Designing an antibody Fv against a bacterial DnaA N-terminal domain-containing protein

This site poses a problem of mixed chemistry. The target, a bacterial DnaA N-terminal domain-containing protein, presents a partly hydrophobic helical face beside acidic side chains and an exposed loop. A binder must cover the nonpolar surface while satisfying the polar groups next to it. All structures and binding effects here are computed, not measured, and could be mistaken.

Target sequence: MPNKTKTASGGKEGALWELQRVLSTEFSKYVLAHPELDVQIPDGAQIVFHMEDNPEFNRWARKVAHSQMAKNQPMIVIKVAGLSPVPPSRLINPQVDLSPAT

Starting Fv: VH: QVQLQQSGPELEKPGASVKISCKASGYNQLLYSMNWVKQSHGKSLEWIGLIELLEGKTSYNQKFRGKATLTVDKSSSTAYMDLLSLTSEDSAVYFCARKRPLRDYISYWGSGTPVTVSS VL: DIELTQSPAIMSASPGEKVTMTCSASSSVSDIHWYQQKSGTSPKRWIYDTSKLASGVPGRFSGSGSGNSYSLTISSVEAEDDATYYCQQFENGILTFGSGTKVEIK

The two are predicted to dock like this:
């Protein structure tokens, strides 16, 4: 019977997994738009992300990738400078109306 | 020799439904679409459709619209195909197959799931 | 939809013979890809982008063609080449296969 103990320790490890998910998603979008990059990625390659100025993520990502690699699987490192910012809001000229709703 | 792991053989009665699974390994799944292919008794291969793992978009061979439904669970890296209203003509081996969206060929084939529909 | 016609449907060959099978498309395609399937197994990528051999495919295999007419050639067949070979195309988001050429080695 598994004992499910919830802890508040998901912060740093959880943040690393979230960054991995975001990078994977953004990379897939990028490849679809860039055939010249798609050609360079062998089938079956393990993709490892490397972010400039994020050594903690880089060490963690390489460790995770090695734990998941099959024997003789090629490894491709994708070096990125960072992520473009998410736009803060799409609202155009919101107005506050303090009139009571009736 | 990487292969996709598919669920085991199915034996069903006419009118039933069946759900077939196909699990891929690794966390680079989003680079591939999952295709499904039918093969009846060693006959020619018939493309059923695909699902893009990135956004879940589907495209179907018109012959299989209303027969097959494709879904994906990104968290488990598992693609599913539901076959509805089974008849004996649905008896076949069903393969999942990974394809890069920008490449024209299938990179990897699953192990195949035999489905037998008998009355 | 583009239809692919493979010829012959079945052929016999003795070890050492050269064999050629064809895949004709109902309209022009960019490339034809080939899969080998042995009885009771999954298809394997064999030749892709018309002429490129997949990893592990013996050098006796070759692919060629353009437009509507493509072929797979085995320069000197061996017993392990006993299989069915399927051609495939992917134009306009539609994936289709030929009916297969079954090669029987005697």
């Amino acid at each position: 019977m598994p004992n499910k103990t919830k802890t508040a320790s998901g912060g740093k490890e959880g943040a690393l997994w979230e960054l991995q998910r975001v990078l994977s998603t953004e990379f897939s979008k990028y490849v679809l738009a860039h055939p010249e990059l798609d050609v360079q990625i062998p089938d079956g390659a393990q993709i490892v992300f490397h972010m400039e100025d994020n050594p903690e993520f880089n060490r963690w990502a390489r460790k995770v990738a090695h734990s998941q690699m099959a024997k003789n699987q090629p490894m491709i490192v994708i070096k990125v400078a960072g992520l473009s910012p998410v736009p803060p809001s799409r609202l155009i000229n919101p107005q506050v109306d303090l009139s009571p709703a009736t | 020799q990487v292969q996709l792991q598919q669920s085991g053989p199915e034996l069903e009665k006419p009118g039933a439904s069946v759900k077939i699974s196909c699990k891929a390994s690794g966390y680079n799944q989003l680079l591939y679409s999952m295709n499904w292919v039918k093969q009846s008794h060693g006959k020619s291969l018939e493309w059923i459709g695909l699902i893009e793992l990135l956004e879940g978009k589907t495209s179907y061979n018109q012959k299989f619209r209303g027969k097959a439904t494709l879904t994906v669970d990104k968290s488990s890296s598992t693609a599913y195909m539901d076959l509805l209203s089974l008849t004996s003509e649905d008896s076949a081996v069903y393969f999942c197959a990974r394809k890069r969206p920008l490449r024209d060929y299938i990179s990897y084939w699953g192990s195949g799931t035999p489905v037998t529909v008998s009355s | 939809d583009i239809e692919l016609t493979q010829s012959p449907a079945i052929m016999s060959a003795s070890p050492g013979e050269k064999v050629t099978m064809t895949c004709s498309a109902s309209s022009s395609v960019s490339d034809i890809h080939w899969y080998q399937q042995k009885s009771g197994t999954s298809p394997k990528r064999w030749i892709y982008d018309t002429s490129k051999l997949a990893s592990g495919v013996p050098g006796r295999f070759s692919g060629s063609g353009s437009g509507n007419s493509y072929s797979l050639t085995i320069s000197s067949v061996e017993a392990e080449d006993d299989a069915t070979y399927y051609c495939q195309q992917f134009e306009n988001g539609i994936l289709t296969f030929g009916s297969g050429t079954k090669v029987e080695i005697k």

H: and L: mark the binder's heavy and light chains, each numbered sequentially, and target residues have no prefix. Initially, CDR-H1 and CDR-H2 lie against the helical face, while H:R100 and H:R103 of CDR-H3 reach D38 and D43. Each variant is built from, and compared with, the best design so far, called the incumbent.

(1) What H:P101N and H:S107L do together, in CDR-H3, is reduce predicted binding. Proline at H:101 packs against L32, whereas the polar asparagine only grazes it. Leucine at H:107 still rests on D43 but cannot reproduce the serine's hydrogen bond, and H:R100 and H:R103 both lose contact with I41. Either substitution could be responsible.

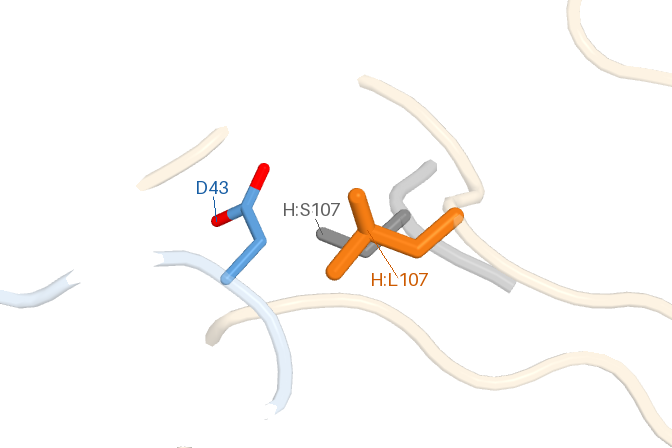
H:S107L beside D43, with the old side chain gray, the new one orange and target residues blue. The close-ups each come from a single predicted structure, whose polar contacts are dashed; a bond that most other predictions lack is treated as absent in the text.

(2) Once H:Y27Q and H:R100Q are in the sequence, predicted affinity is much lower. The tyrosine, in CDR-H1, lies against Q20. The arginine forms salt bridges with D38 and D43 and hydrogen bonds to the backbone of D38 and I41. Neutral glutamine cannot form salt bridges, a plausible cause, but the variant has no reliably modelled placement to inspect.

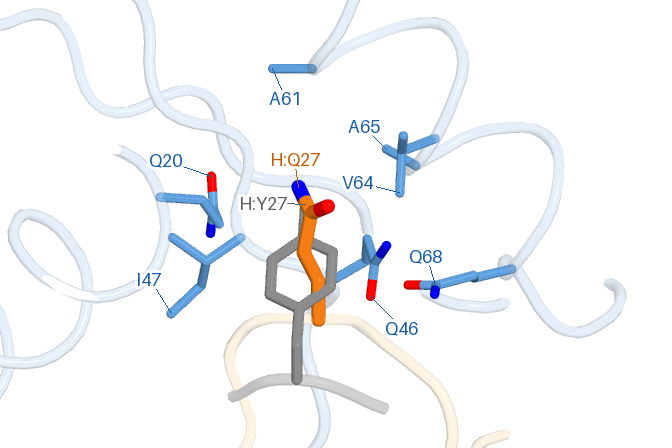
H:Y27Q among target residues including Q20, Q46, I47 and Q68.

(3) H:L30G with H:P101V probably leaves the binder holding the target more tightly, according to the prediction. Glycine gives up the leucine's packing on S24 and T25, while valine preserves the nonpolar contact with L32. Nearby, H:N28 gains a hydrogen bond to S24, although H:Y108 loosens from D43 and G44. Glycine may let CDR-H1 settle differently, but its contribution is not isolated. This variant becomes the incumbent.

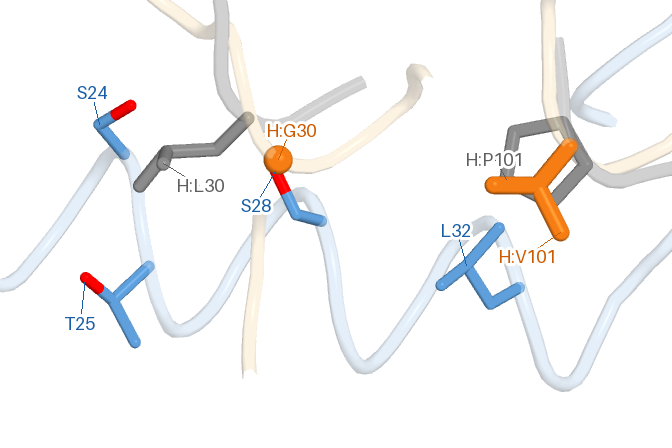
H:L30G and H:P101V with S24, T25, S28 and L32.

(4) H:R100Y and H:Y108R push predicted binding sharply downward. The pair removes the arginine engaged with D38, I41 and D43 and introduces one at a position that only brushes D43. No dependable complex emerges, suggesting that a positive charge elsewhere in the loop cannot stand in for H:R100.

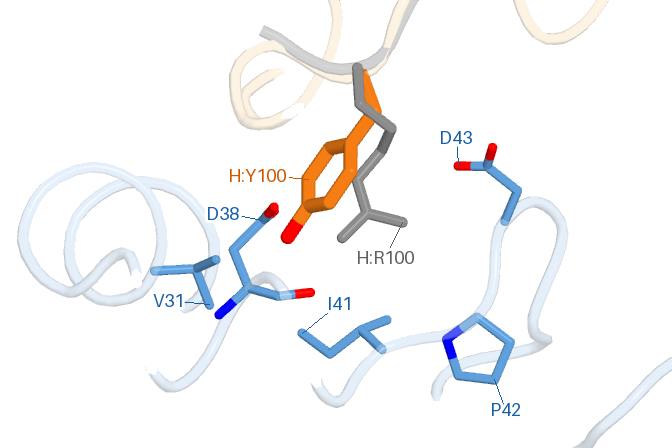
H:R100Y, laid onto the incumbent's pose, with V31, D38, I41, P42 and D43.

(5) The predicted effect of H:Y27R, H:L54N and H:L102I is strongly detrimental. In the incumbent, H:Y27 packs against W17, Q46 and Q68, H:L54 of CDR-H2 against S28 and K29, and H:L102 against L32, P35 and D38. Changing charge, polarity and branching at once may spoil these fits, but the binding geometry is too uncertain to say which matters.

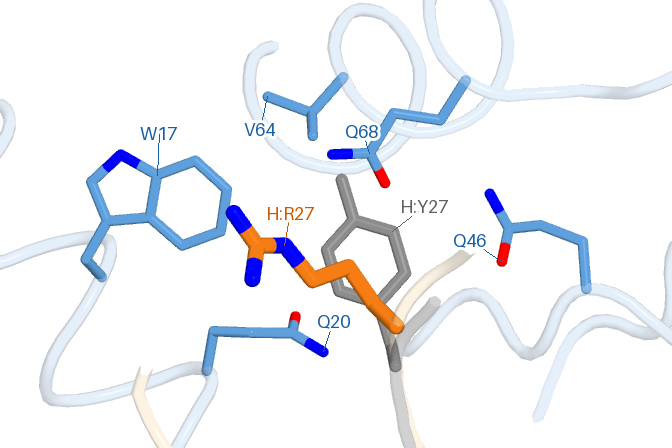
H:Y27R with W17, Q20, Q46, V64 and Q68.

(6) Following H:L31F, H:Y32I and H:Y108V, the complex shows essentially unchanged predicted binding. Phenylalanine extends the leucine's contacts with S28 and V31 to F27, L32, I41 and I47. However, isoleucine forfeits the tyrosine's hydrogen bond to the G44 backbone, H:L54 loses its packing, and H:V108 has no lasting contact. Gains and losses may cancel, and the incumbent stays.

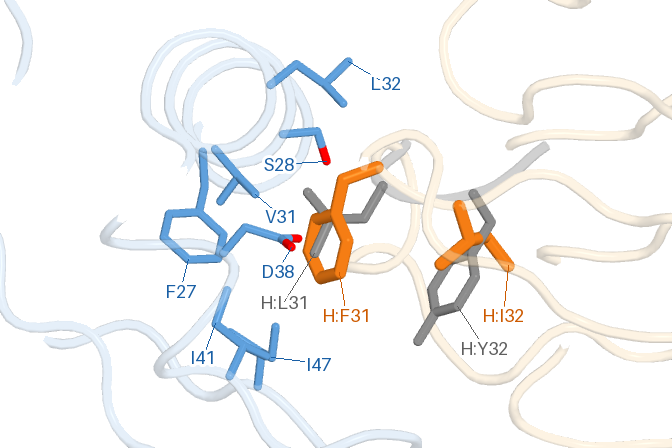
H:L31F and H:Y32I near F27, S28, V31, L32, I41 and I47.

(7) What H:N28P, H:L31S and H:Y105L do is greatly reduce predicted binding, leaving no trustworthy pose. Proline lacks the amide with which H:N28 bonds to S24, and serine offers little to replace the leucine's packing on S28 and V31. Since H:Y105 has no stable target contact, the CDR-H1 substitutions are the likelier causes.

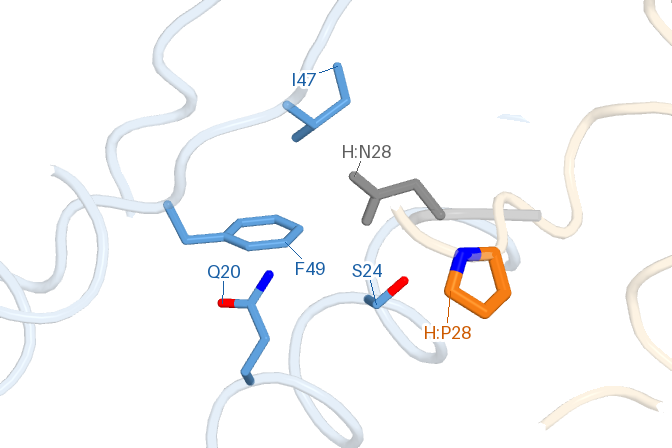
H:N28P with Q20, S24, I47 and F49.

(8) With H:G30N and H:Y108R in the sequence, expected affinity is lower. Asparagine only skims the helix, much as glycine does, and arginine finds no steady partner. Meanwhile, the hydrogen bonds from H:S107 to D43 and from H:R103 to the I41 backbone disappear. This complex still has a definite pose despite H:Y108R, which points toward H:R100Y as the greater problem in variant 4.

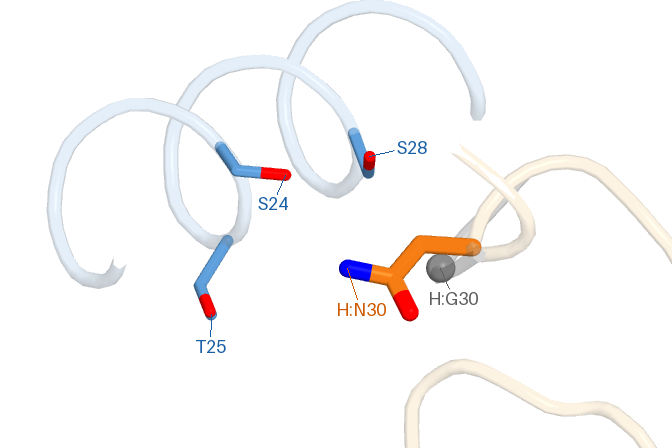
H:G30N beside S24, T25 and S28.

(9) H:L54D, H:E55Y and H:R100L probably leave the binder holding the target far less tightly, and no convincing complex is predicted. Aspartate puts a charge where leucine packs on S28 and K29, and tyrosine replaces a glutamate that lightly touches K29. Leucine at H:100 supplies neither charge nor side-chain hydrogen bonds, so it appears poorly suited to the acidic patch.

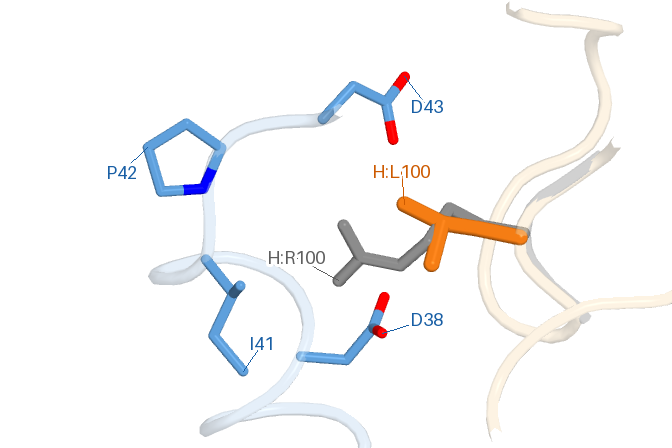
H:R100L, superimposed on the incumbent's pose, with D38, I41, P42 and D43.

(10) H:L102E, H:Y105Q and H:S107Y push predicted binding steeply downward. Glutamate keeps contact with L32 but loses the leucine's packing on P35 and brings a negative charge close to D38. H:Q105 gains a hydrogen bond to D43, and H:Y107 trades the serine's bond for one to the D43 backbone. Repulsion at H:102 plausibly outweighs these new contacts.

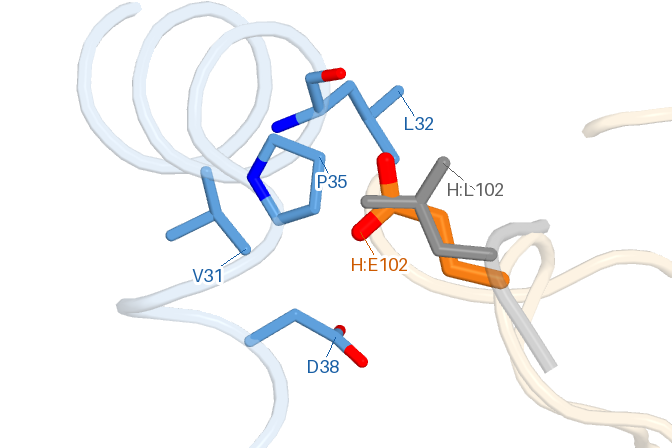
H:L102E with V31, L32, P35 and D38.

(11) The computed effect of H:G30N with H:S107N is unfavorable. H:N30 now packs on S28 and H:N107 retains a hydrogen bond to D43, yet the binder shifts. H:N28 loses its bond to S24, H:R100 its packing on I41, and H:R103 its bond to the D38 backbone. Together with variant 8, this suggests that asparagine suits H:30 less well than glycine, though it is never tested alone.

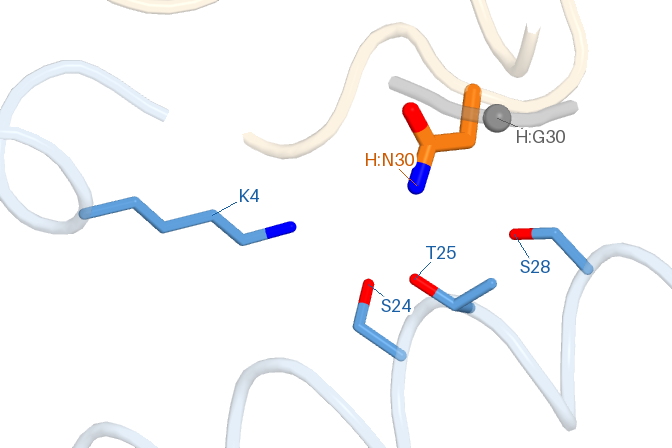
H:G30N with K4, S24, T25 and S28.

(12) Following H:L54H, H:R100K and H:S107R, predicted binding is severely impaired and the binder cannot be placed with confidence. Lysine keeps the charge at H:100 but lacks the flat guanidinium group that can bond to several oxygens around D38, I41 and D43. Charge alone may therefore be insufficient, although histidine against S28 and K29, or a bulky arginine at the serine's place by D43, could also be to blame.

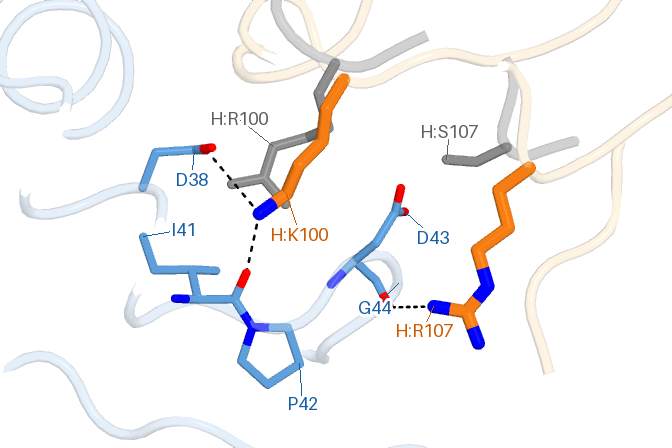
H:R100K and H:S107R with D38, I41, P42, D43 and G44.

(13) What H:E52R in CDR-H2 and L:D31S in CDR-L1 do is boost predicted binding. Neither original residue touches the target consistently, nor does the new serine. The arginine just reaches L32, and H:Q1 gains packing on A70. These contacts explain little, though removing negative charge may favor binding near D38 and D43. The variant becomes the incumbent.

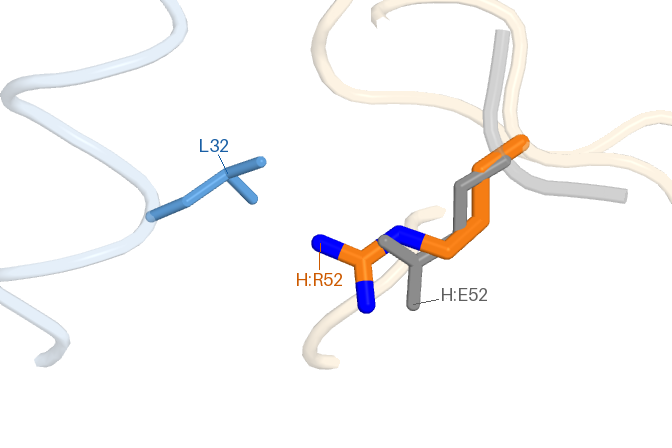
H:E52R near L32.

(14) Once H:Y32H and H:Y108W are present, predicted affinity is about the same. Histidine loses the hydrogen bond to the G44 backbone, while tryptophan packs on G44 from a previously unengaged position and H:L31 picks up L32. Added packing may offset the lost bond. The incumbent is retained.

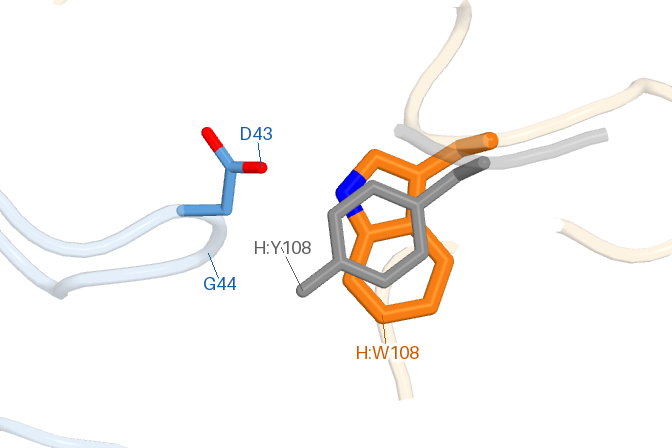
H:Y108W beside D43 and G44.

(15) H:Y27N, H:Q29L and H:Y108N probably leave the binder gripping the target more tightly in the model. H:N27 exchanges the tyrosine's packing on W17 and Q68 for packing on I47 and a hydrogen bond to its backbone, a natural partner for a short amide. H:29 and H:108 lack steady contacts before and after. H:N28 gains packing on S24 and H:Y32 a bond to D43, although H:R100 and H:R103 lose their salt bridges to D43. The I47 bond is a plausible but unisolated cause, and this variant becomes the incumbent.

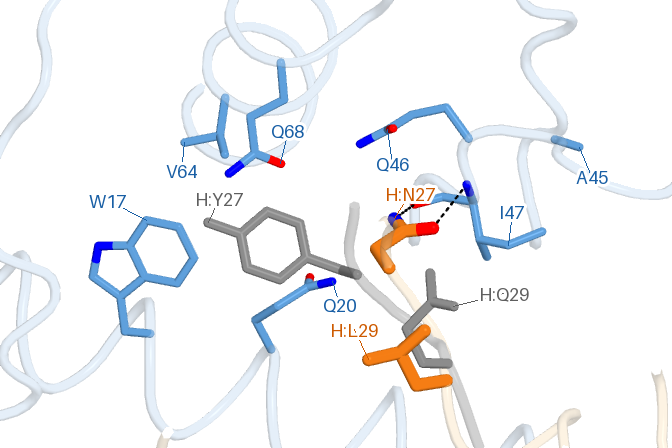
H:Y27N and H:Q29L near W17, Q20, Q46, I47 and Q68.

(16) H:L31V and H:Y32K push predicted binding far downward, with no credible pose. Valine is shorter than the leucine that reaches S28 and V31, and lysine replaces a tyrosine bonded to D43 and the G44 backbone. Variants 6 and 14 tolerate losing that tyrosine, so reduced reach at H:31 or the new charge at H:32 may matter more.

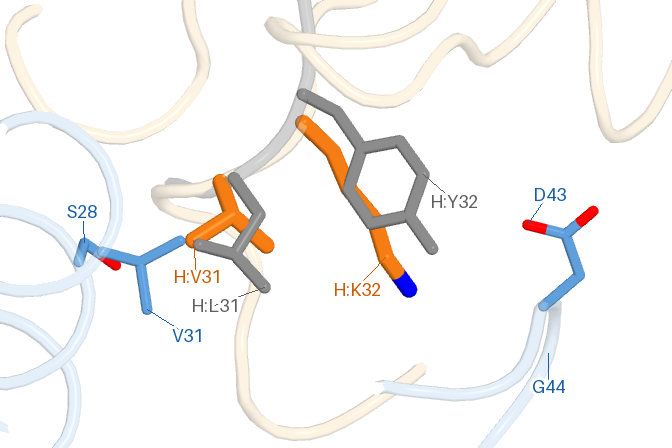
H:L31V and H:Y32K with S28, V31, D43 and G44.

The best design overall is variant 15, which carries H:Y27N, H:Q29L, H:L30G, H:E52R, H:P101V, H:Y108N and L:D31S. It is predicted to bind far better than the starting Fv, with moderate confidence in its modelled interface.

Final Fv: VH: QVQLQQSGPELEKPGASVKISCKASGNNLGLYSMNWVKQSHGKSLEWIGLIRLLEGKTSYNQKFRGKATLTVDKSSSTAYMDLLSLTSEDSAVYFCARKRVLRDYISNWGSGTPVTVSS VL: DIELTQSPAIMSASPGEKVTMTCSASSSVSSIHWYQQKSGTSPKRWIYDTSKLASGVPGRFSGSGSGNSYSLTISSVEAEDDATYYCQQFENGILTFGSGTKVEIK

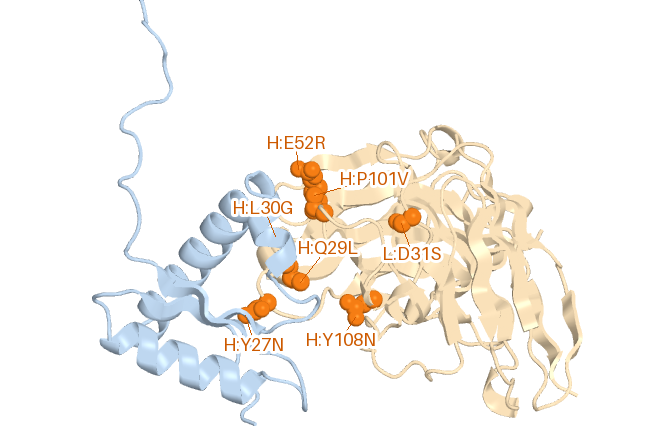
The whole final complex, with the target pale blue, the binder pale orange and side chains that differ from the start as orange spheres.

At the acidic patch, the predictions favor arginines at H:100 and H:103, which pair with D38 and bond to the backbone of D38 and I41. D43 is met by H:Y32, a small serine at H:107 and the framework residue L:R45. On the helical face they favor nonpolar side chains: leucine at H:31 against S28 and V31 (phenylalanine appears tolerated), leucine at H:54 against T25, S28 and K29, valine at H:101 against L32, and leucine at H:102 against L32 and P35. Asparagines at H:27 and H:28 supply hydrogen bonds to the I47 backbone and S24, with glycine favored at H:30.

The predictions argue against replacing H:R100, even with lysine, and against shortening H:31, making H:54 polar, enlarging H:107 or placing an acid at H:102 beside D38. Because every variant combines substitutions, each of these preferences remains an inference.